# Side-chain swaps in a minibinder against a thioesterase domain-containing protein

A tryptophan on a β-strand is the landmark of this site on a thioesterase domain-containing protein from Rhodobacterales. Around it lie charged strand residues and loops containing several prolines.

Target sequence: MPEVPFGIARSEQVIGLSGLEAIRAIPTGALPAPPMARTMQQWIEAAEKGRAEFRGTPSKEYLNPMGLVHGGWAMALLDNAMGGAVQTILDAGEKYVSLGTEVKFLRPITAKSGQVRAFGTVIDRTRQSASAEARIEDQSGRILATGTSTCALSRAVPAASSKPEVQA

Starting minibinder, 78 residues: GKTSIELYKIYRKLFDEQNEKMQQYYSGKITKEEILKFLEKLIKDLEKLIEEAKNHPYIQWKAKQLLRVAKESYEDIK

The two are predicted to dock like this:
């Protein structure tokens, strides 16, 4: 099957897919990877119900004034992993938005950290909300940062909706 | 040419091998000489994958990210 380019999936590409089906279609190129994946070098690599694995490649372009990878880069990666995990538990027609995120930075990330892994896990789900946690690990398995997040869940407007259900 | 799925599987194998070998190196299970030999082969395999994926922009982009990291690791360790 031909690969689709970076972009935002159109409604007809995702209609009827569960959140897990939609997110699993990105790593192979069956659905587009979001533009921020290229810009920030952060992408979804694997998913199962309640869990998502993201990867990130640090860059010299992400350094703060002290020469370390900016905390905002790590915060975005944790948010991707937690939001991705929440995405995996959504039925077709459901969507989420992040309401709040807390992050702890445990070890610095540098341009030499290599490719890092982020693992998101859903902690709890109610009818209108979900919570998730995540961590970032370096290649040696050391934890670099952790996060928690609370998300609001809702159902997309049927029939007239043109917006994709999948969120970064 | 290869399909997107076939190219993704090649990419995934190379990615997993790099992670495993770098972890072994940082934990002291393999030597500097061993990791440098591995990285040399990995770089060649990634360059081949990048060429094979010229009509598959997302997979090619991911392979280019991995290639850059491999080259930086090689220069840092060398």
């Amino acid at each position: 099957m031909p690969e689709v380019p970076f972009g935002i999936a159109r409604s007809e590409q995702v209609i009827g897919l569960s959140g897990l089906e939609a997110i699993r279609a990105i790593p192979t190129g069956a659905l587009p990877a979001p533009p921020m994946a290229r810009t920030m070098q952060q992408w979804i690599e694997a998913a199962e119900k309640g869990r998502a694995e993201f990867r990130g490649t640090p860059s010299k372009e992400y350094l703060n004034p002290m020469g370390l990878v900016h905390g905002g880069w790590a915060m975005a990666l944790l948010d991707n992993a937690m939001g991705g995990a929440v995405q995996t538990i959504l039925d077709a027609g459901e969507k989420y938005v992040s309401l709040g995120t807390e992050v702890k930075f445990l070890r610095p990330i540098t341009a030499k950290s290599g490719q890092v892994r982020a693992f998101g896990t859903v902690i709890d789900r109610t009818r209108q909300s979900a919570s998730a946690e995540a961590r970032i690990e370096d290649q040696s398995g050391r934890i670099l940062a952790t996060g928690t997040s609370t998300c609001a869940l809702s159902r997309a407007v049927p029939a007239a909706s043109s917006k994709p259900e999948v969120q970064a | 040419g290869k399909t997107s799925i076939e190219l993704y599987k090649i990419y995934r194998k190379l990615f997993d091998e790099q992670n495993e070998k770098m972890q072994q190196y940082y934990s002291g299970k393999i030597t500097k000489e061993e990791i440098l030999k591995f990285l040399e082969k990995l770089i060649k395999d990634l360059e081949k994958l990048i060429e094979e994926a010229k009509n598959h922009p997302y997979i090619q982009w991911k392979a280019k990210q991995l290639l850059r990291v491999a080259k930086e690791s090689y220069e840092d360790i060398k």

All structures and binding effects here come from a model, and experiments might show something different. Each step makes one or more swaps in the template, meaning the best binder design so far, and is compared with it.

## Step 1: D to L at position 76

What happens when an acid near the end of helix 3 becomes hydrophobic?

Prediction: The swap is computed to be unfavorable. Neither design has a reliable placement on the target, so contacts cannot explain the difference. The template keeps D76.

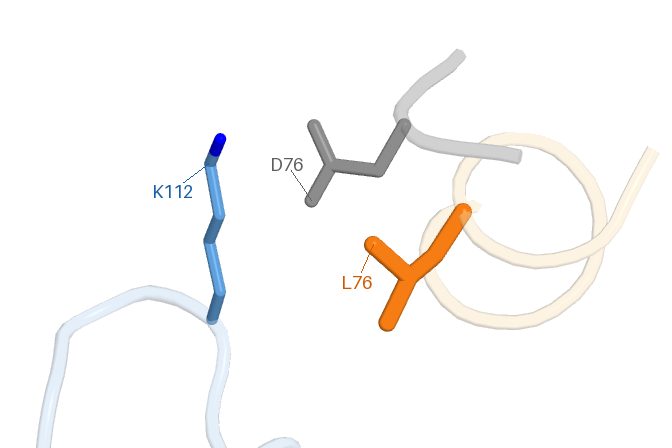
D to L at position 76, with the old side chain in gray, the new one in orange and target K112 in blue. Dashes in these pictures mark polar contacts in a single prediction; the discussion ignores those that don't recur across predictions.

## Step 2: W to Q at position 61

How does a polar amide compare with a large aromatic ring on helix 3?

Prediction: Predicted affinity is lower. The binding mode is uncertain both before and after the swap, leaving the cause open. The template keeps W61.

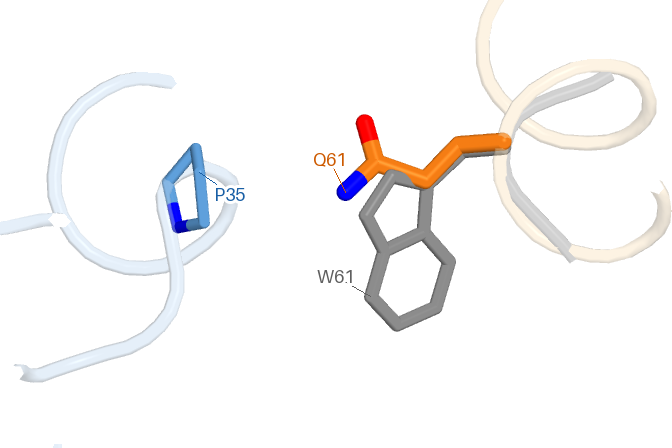
W to Q at position 61 near target P35, with the old binder laid onto the new pose.

## Step 3: S to K at position 4, Y to H at position 58, D to N at position 76

What comes of adding a positive charge to helix 1 while helix 3 gets a smaller ring and loses an acid?

Prediction: This variant is a poorer predicted binder and is set aside. With neither design docked convincingly, the effect cannot be traced to any one swap.

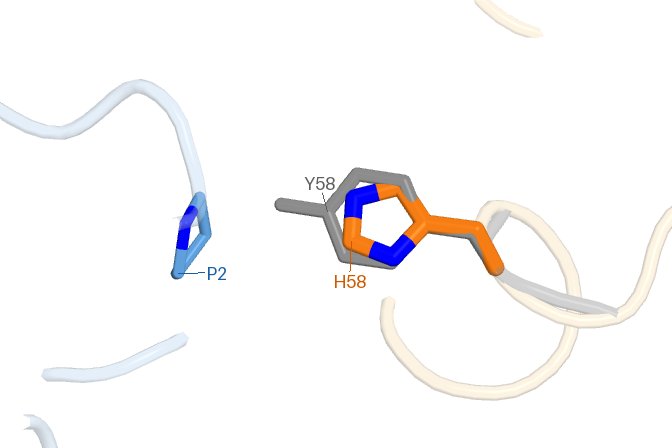
Y to H at position 58 near target P2, with the old binder laid onto the new pose.

## Step 4: I to K at position 59

Does a flexible, charged side chain suit this spot early in helix 3?

Prediction: The swap is predicted to weaken binding. Again there is no dependable interface to interpret, and the template keeps I59.

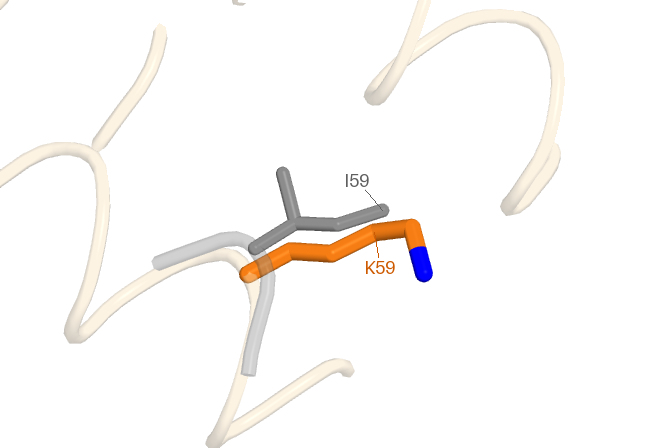
I to K at position 59, with no target residue close enough to be drawn.

## Step 5: L to Q at position 66

What follows when a leucine in the middle of helix 3 becomes polar?

Prediction: The swap is predicted to strengthen binding. The binder now takes up a well-defined position, with its Q66 hydrogen bonding to target Q115. Leucine's side chain cannot make such a bond, so the amide may help settle the binder against this loop. This variant becomes the template.

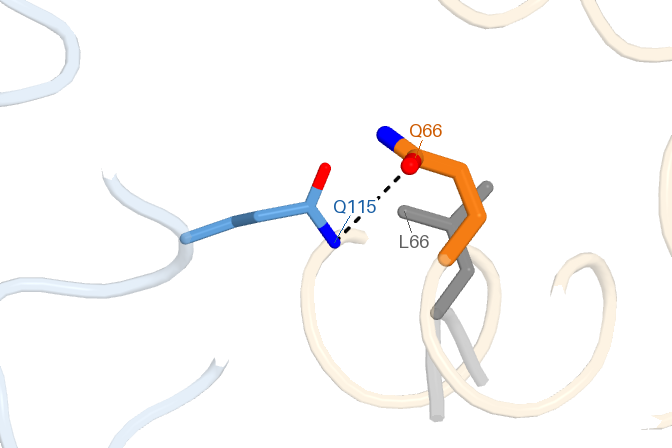
L to Q at position 66, shown with target Q115.

## Step 6: Y to H at position 8, Y to N at position 58, R to K at position 68

How does the binder respond when tyrosines on helices 1 and 3 shrink and one basic residue replaces another?

Prediction: Predicted affinity is much lower. In the template, Y8 rests on target P27 and T28 and hydrogen bonds to the backbone of target E45. Binder Y58 lies against target P5, F6, P27 and A33, whereas binder R68 only grazes the surface.

The variant has no reliable placement. Lost aromatic packing is a plausible cause, though the swaps are not separated here. None is kept.

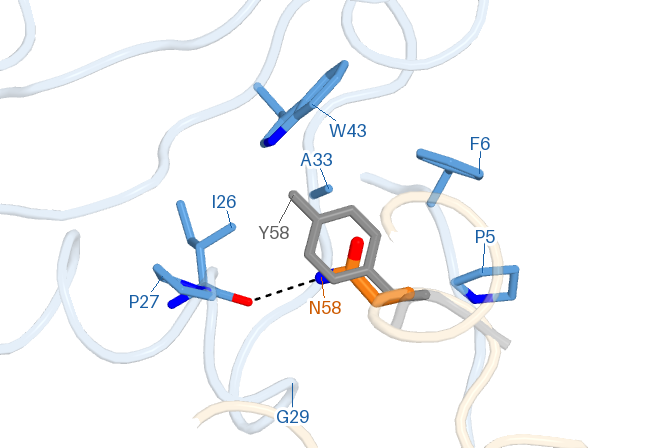
Y to N at position 58, with target residues including P5, F6, P27 and A33.

## Step 7: Y to K at position 11, P to I at position 57, I to Q at position 59

What is the effect of a lysine on helix 1 together with a reshaped start to helix 3?

Prediction: The combination is computed to be favorable. Binder I59 hardly reaches target P27 and T28, but Q59 hydrogen bonds to their backbone. Binder I57 keeps proline's packing on target P5 and adds a backbone hydrogen bond to target E3. Elsewhere, binder S4 bonds to the target T28 backbone, the backbone of binder Y58 bonds to target E3, and binder W61 meets target A37.

These gains seem to outweigh the costs. Binder Y11's hydrogen bond and packing with target E45 disappear, K11 sits near the like charge of target R55, and binder K62 loses its salt bridge to target E45. All three swaps enter the template, with no separate credit for any.

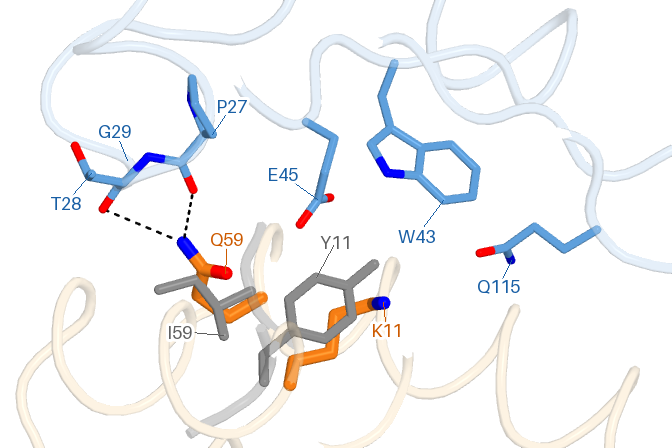
I to Q at position 59 and Y to K at position 11, with target residues including P27, T28, W43 and E45.

## Step 8: Y to N at position 8

Taken alone, what does a short amide do in place of this helix 1 ring?

Prediction: The result is a far poorer predicted binder. Binder Y8 both covers target P27 and T28 and bonds to the target E45 backbone, and asparagine is probably too short to do the same. The variant's position becomes uncertain, and the template keeps Y8.

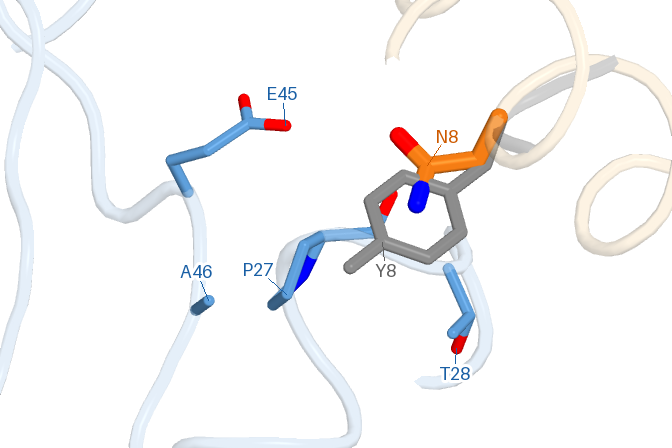
Y to N at position 8, laid onto the template's pose, with target P27, T28, E45 and A46.

## Step 9: Q to T at position 59, R to L at position 68, E to M at position 72

What if helix 3 carries a shorter polar residue and trades two charges for hydrophobic groups?

Prediction: These swaps are computed to be strongly unfavorable, and all are dropped. Binder R68 and E72 only brush the target, while binder Q59 bonds to the backbone of target P27 and T28. Threonine may lack that reach, but with simultaneous changes and no trustworthy new pose, the cause is unresolved.

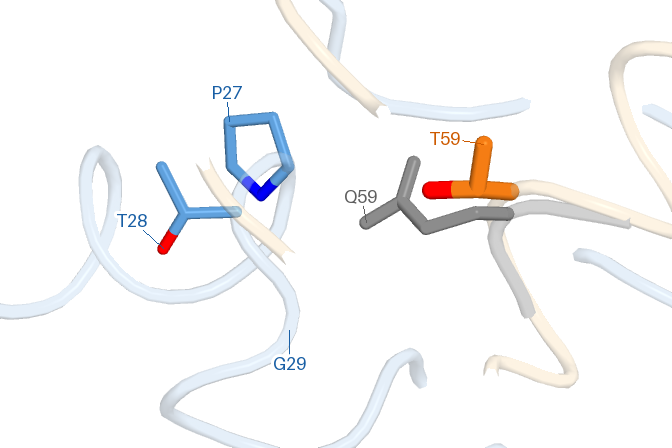
Q to T at position 59, laid onto the template's pose, with target P27, T28 and G29.

## Step 10: I to Q at position 5, Q to H at position 59, K to V at position 62

How do swaps on helices 1 and 3, all facing the same target loop, play out?

Prediction: Predicted affinity falls sharply. In the template, I5 leans on target T28, Q59 bonds to that loop's backbone, and K62 bonds to the target P27 backbone while lying against target W43. Valine has neither lysine's length nor its amine, which may contribute, but the variant cannot be placed with confidence. The template stands.

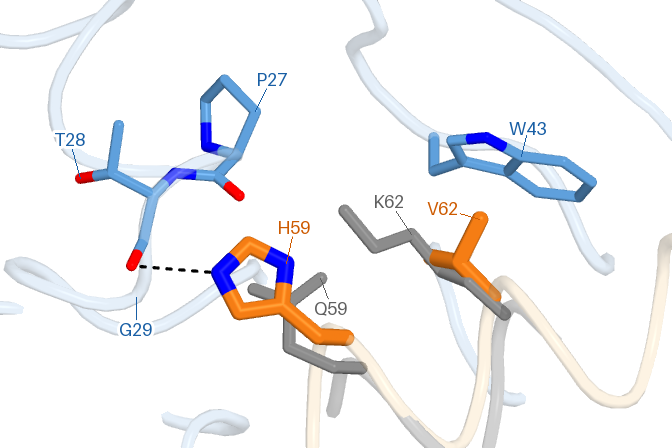
Q to H at position 59 and K to V at position 62, with target P27, T28, G29 and W43.

## Step 11: I to E at position 5

What happens when a hydrophobic residue early in helix 1 becomes acidic?

Prediction: Predicted affinity is higher. Binder I5 packs against target T28, while E5 only skims it, so the contacts do not explain the gain. One possibility is that this edge position suits a well-solvated side chain. E5 joins the template.

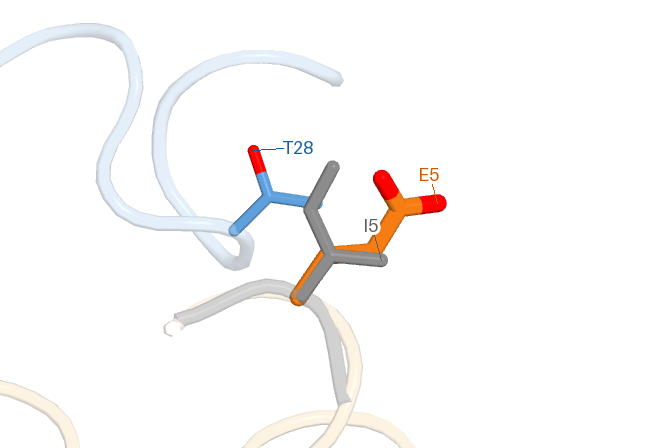
I to E at position 5, shown with target T28.

## Step 12: Q to I at position 59

How does the starting isoleucine fare when it alone returns to helix 3?

Prediction: The swap is predicted to weaken binding greatly. Binder Q59's hydrogen bonds to the backbone of target P27 and T28 give way to marginal contact. Binder S4 also loses its bond to target T28, although binder Q65 gains packing on target Q41. In this template, the polar links appear to matter more, and Q59 stays.

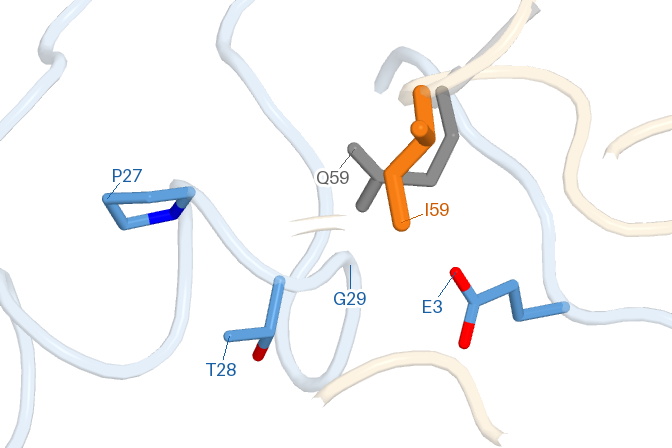
Q to I at position 59, with target E3, P27, T28 and G29.

## Step 13: W to K at position 61

What does a slender, charged chain do in place of the helix 3 tryptophan?

Prediction: This variant is a much poorer predicted binder. Binder W61 spreads across target F6, A37, R38, Q41 and W43, and with lysine no clear binding mode remains. Glutamine is also unfavorable in step 2, suggesting that the broad ring matters. The template keeps W61.

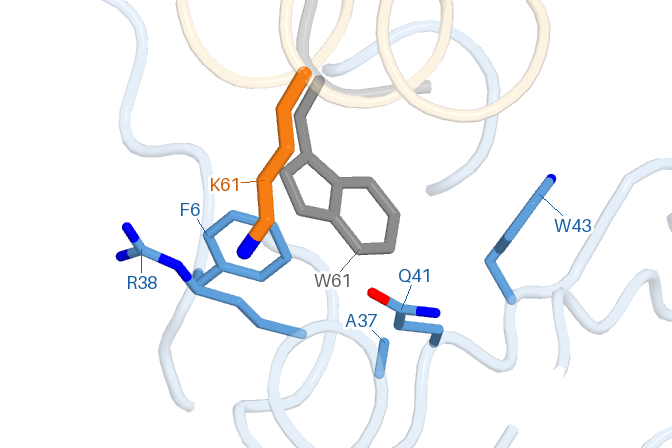
W to K at position 61, laid onto the template's pose, with target F6, A37, R38, Q41 and W43.

## Step 14: E to F at position 5

How does an aromatic ring compare with the acid early in helix 1?

Prediction: The ring is computed to be unfavorable. Binder F5 packs against target T28, which E5 scarcely touches. Both hydrophobic residues tried here make that contact and rank below glutamate, so polarity or charge may count for more. E5 stays.

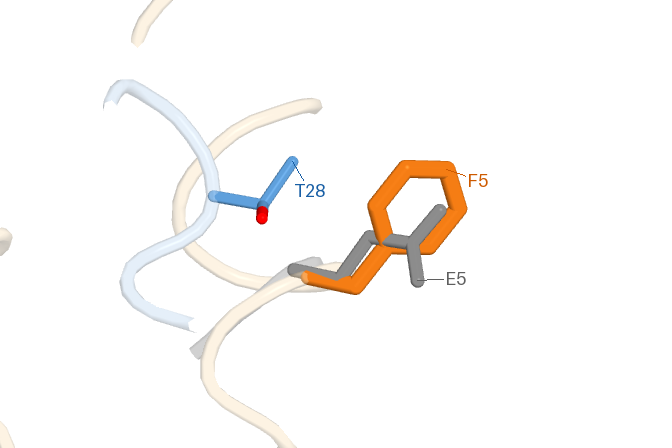
E to F at position 5, shown with target T28.

## Step 15: Q to K at position 23, I to P at position 57, Q to I at position 59

What if helix 3 regains two starting residues while a lysine appears late in helix 1?

Prediction: Predicted affinity is lower, and the template is unchanged. Binder Q23 rests on target S140, whereas K23 makes only glancing contact. Binder P57 and I59 pack on target P5 and T28, respectively, without the hydrogen bonds of their predecessors. Binder S4 loses its bond to target T28, and binder W61 leaves target A37. Any of these losses could contribute.

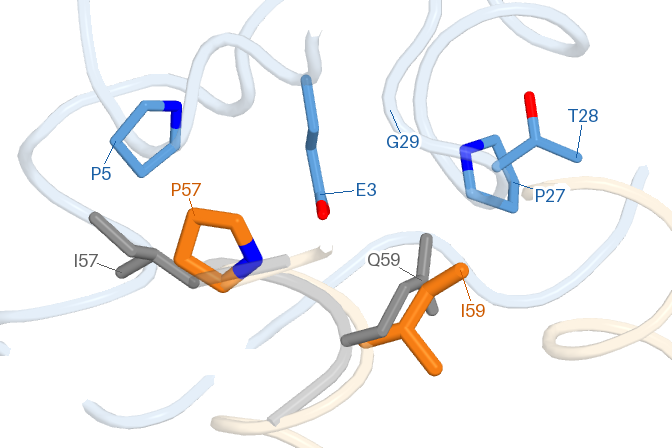
Q to I at position 59 and I to P at position 57, with target E3, P5, P27, T28 and G29.

## Step 16: Y to I at position 58

Does a branched aliphatic residue suit this aromatic position on helix 3?

Prediction: The swap is computed to be highly unfavorable. Binder Y58 nestles among target E3, P5, F6, P27 and A33, while the isoleucine variant has no dependable pose. Flat rings pack well on prolines and phenylalanine, so shape probably matters beyond hydrophobicity. Y58 stays.

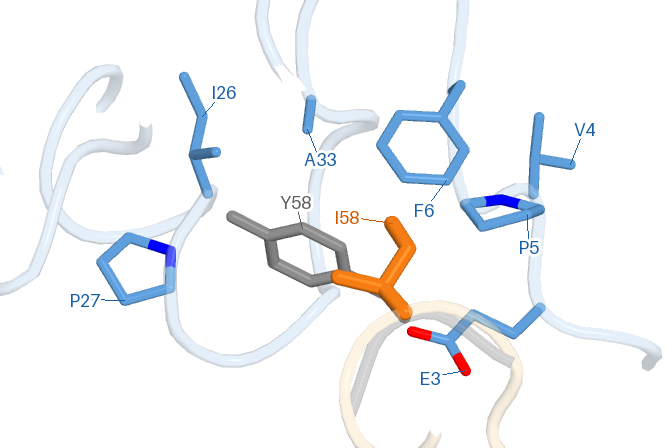
Y to I at position 58, laid onto the template's pose, with target residues including P5, F6, P27 and A33.

## Step 17: S to T at position 4

What does an extra methyl group do near the start of helix 1?

Prediction: It is predicted to weaken binding. Binder S4 hydrogen bonds to the target T28 backbone, but T4 merely brushes target E3 and T28. Branching may keep the hydroxyl from lining up. Binder Q23 gains packing on target Q139, apparently too little to compensate, and the template keeps S4.

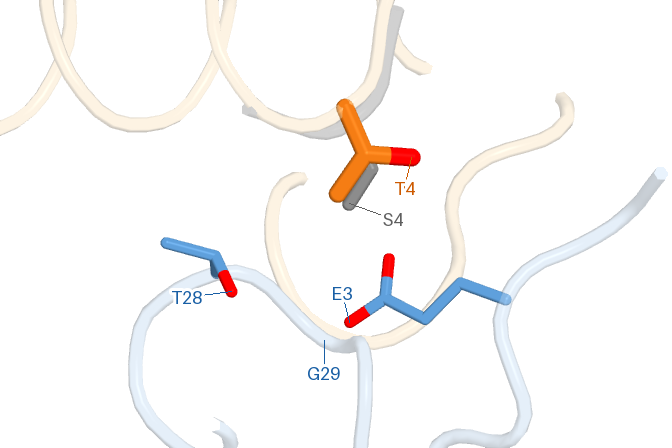
S to T at position 4, with target E3, T28 and G29.

## Step 18: K to H at position 11, I to P at position 57, Q to I at position 59

What if the same two starting residues return to helix 3, now with a histidine on helix 1?

Prediction: This variant is a better predicted binder and becomes the template. Binder K11's close approach to positive target R55 is gone, and the mostly neutral H11 lightly touches target W43. Binder F15 gains packing on target W43 and a backbone hydrogen bond to target Q115, while binder N19 settles against target Q139. Binder P57 and I59 offer packing in place of hydrogen bonds, and binder S4 loses its bond to target T28.

Step 15 shares both helix 3 swaps, which points toward histidine, perhaps through relief of charge repulsion. However, that step also alters position 23, and H11 is never tested alone.

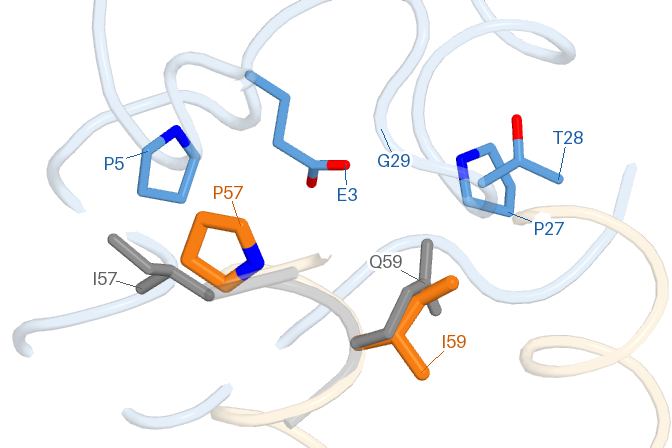
Q to I at position 59 and I to P at position 57, with target E3, P5, P27, T28 and G29.

## The final design

The step 18 variant ranks best overall, with a confidently modelled interface and far higher predicted affinity than the start. Its net swaps are I to E at position 5, Y to H at position 11 and L to Q at position 66.

Final sequence: GKTSEELYKIHRKLFDEQNEKMQQYYSGKITKEEILKFLEKLIKDLEKLIEEAKNHPYIQWKAKQQLRVAKESYEDIK

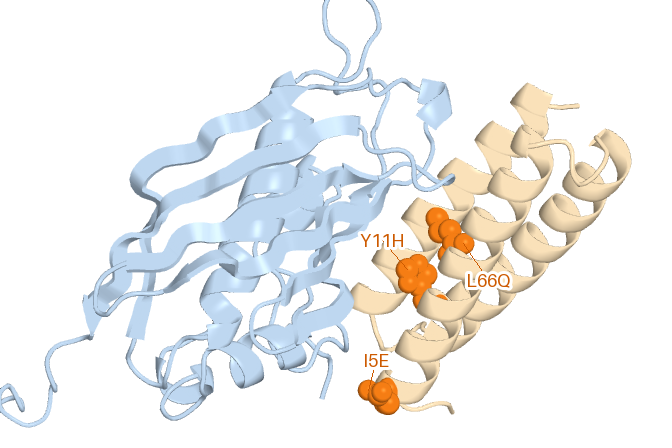
The whole final complex, with the target in pale blue, the binder in pale orange and side chains that differ from the start as orange spheres.

## What this target wants from a binder

The predictions most clearly favor large aromatics at binder positions 8, 58 and 61. Y8 covers target P27 and T28 and bonds to the target E45 backbone. Y58 fits among target P5, F6, P27 and A33, and W61 spans the patch from target F6 to W43. A single nonaromatic swap at each carries a large predicted cost.

Other modelled contacts extend the interface, though no single swap tests them. On helix 1, binder R12 forms salt bridges with target E45 and E53, and binder D16 with target R55. Binder F15 lies on target W43 and its neighbors, and binder N19 bonds to target Q115 and Q139. On helix 3, binder K62 and Q65 pack against target W43, while binder R68 and V69 engage target T57.

Around these, the predictions favor glutamine over leucine at binder position 66, glutamate over hydrophobic residues at 5, and serine over threonine at 4. Position 59 depends on context: glutamine is strongly preferred alongside binder I57 and K11, yet the best design has isoleucine alongside P57 and H11. The predictions argue against giving up the aromatic anchors, against adding hydrophobic bulk at position 5 simply to gain contact and, more tentatively, against a positive charge at position 11 beside target R55.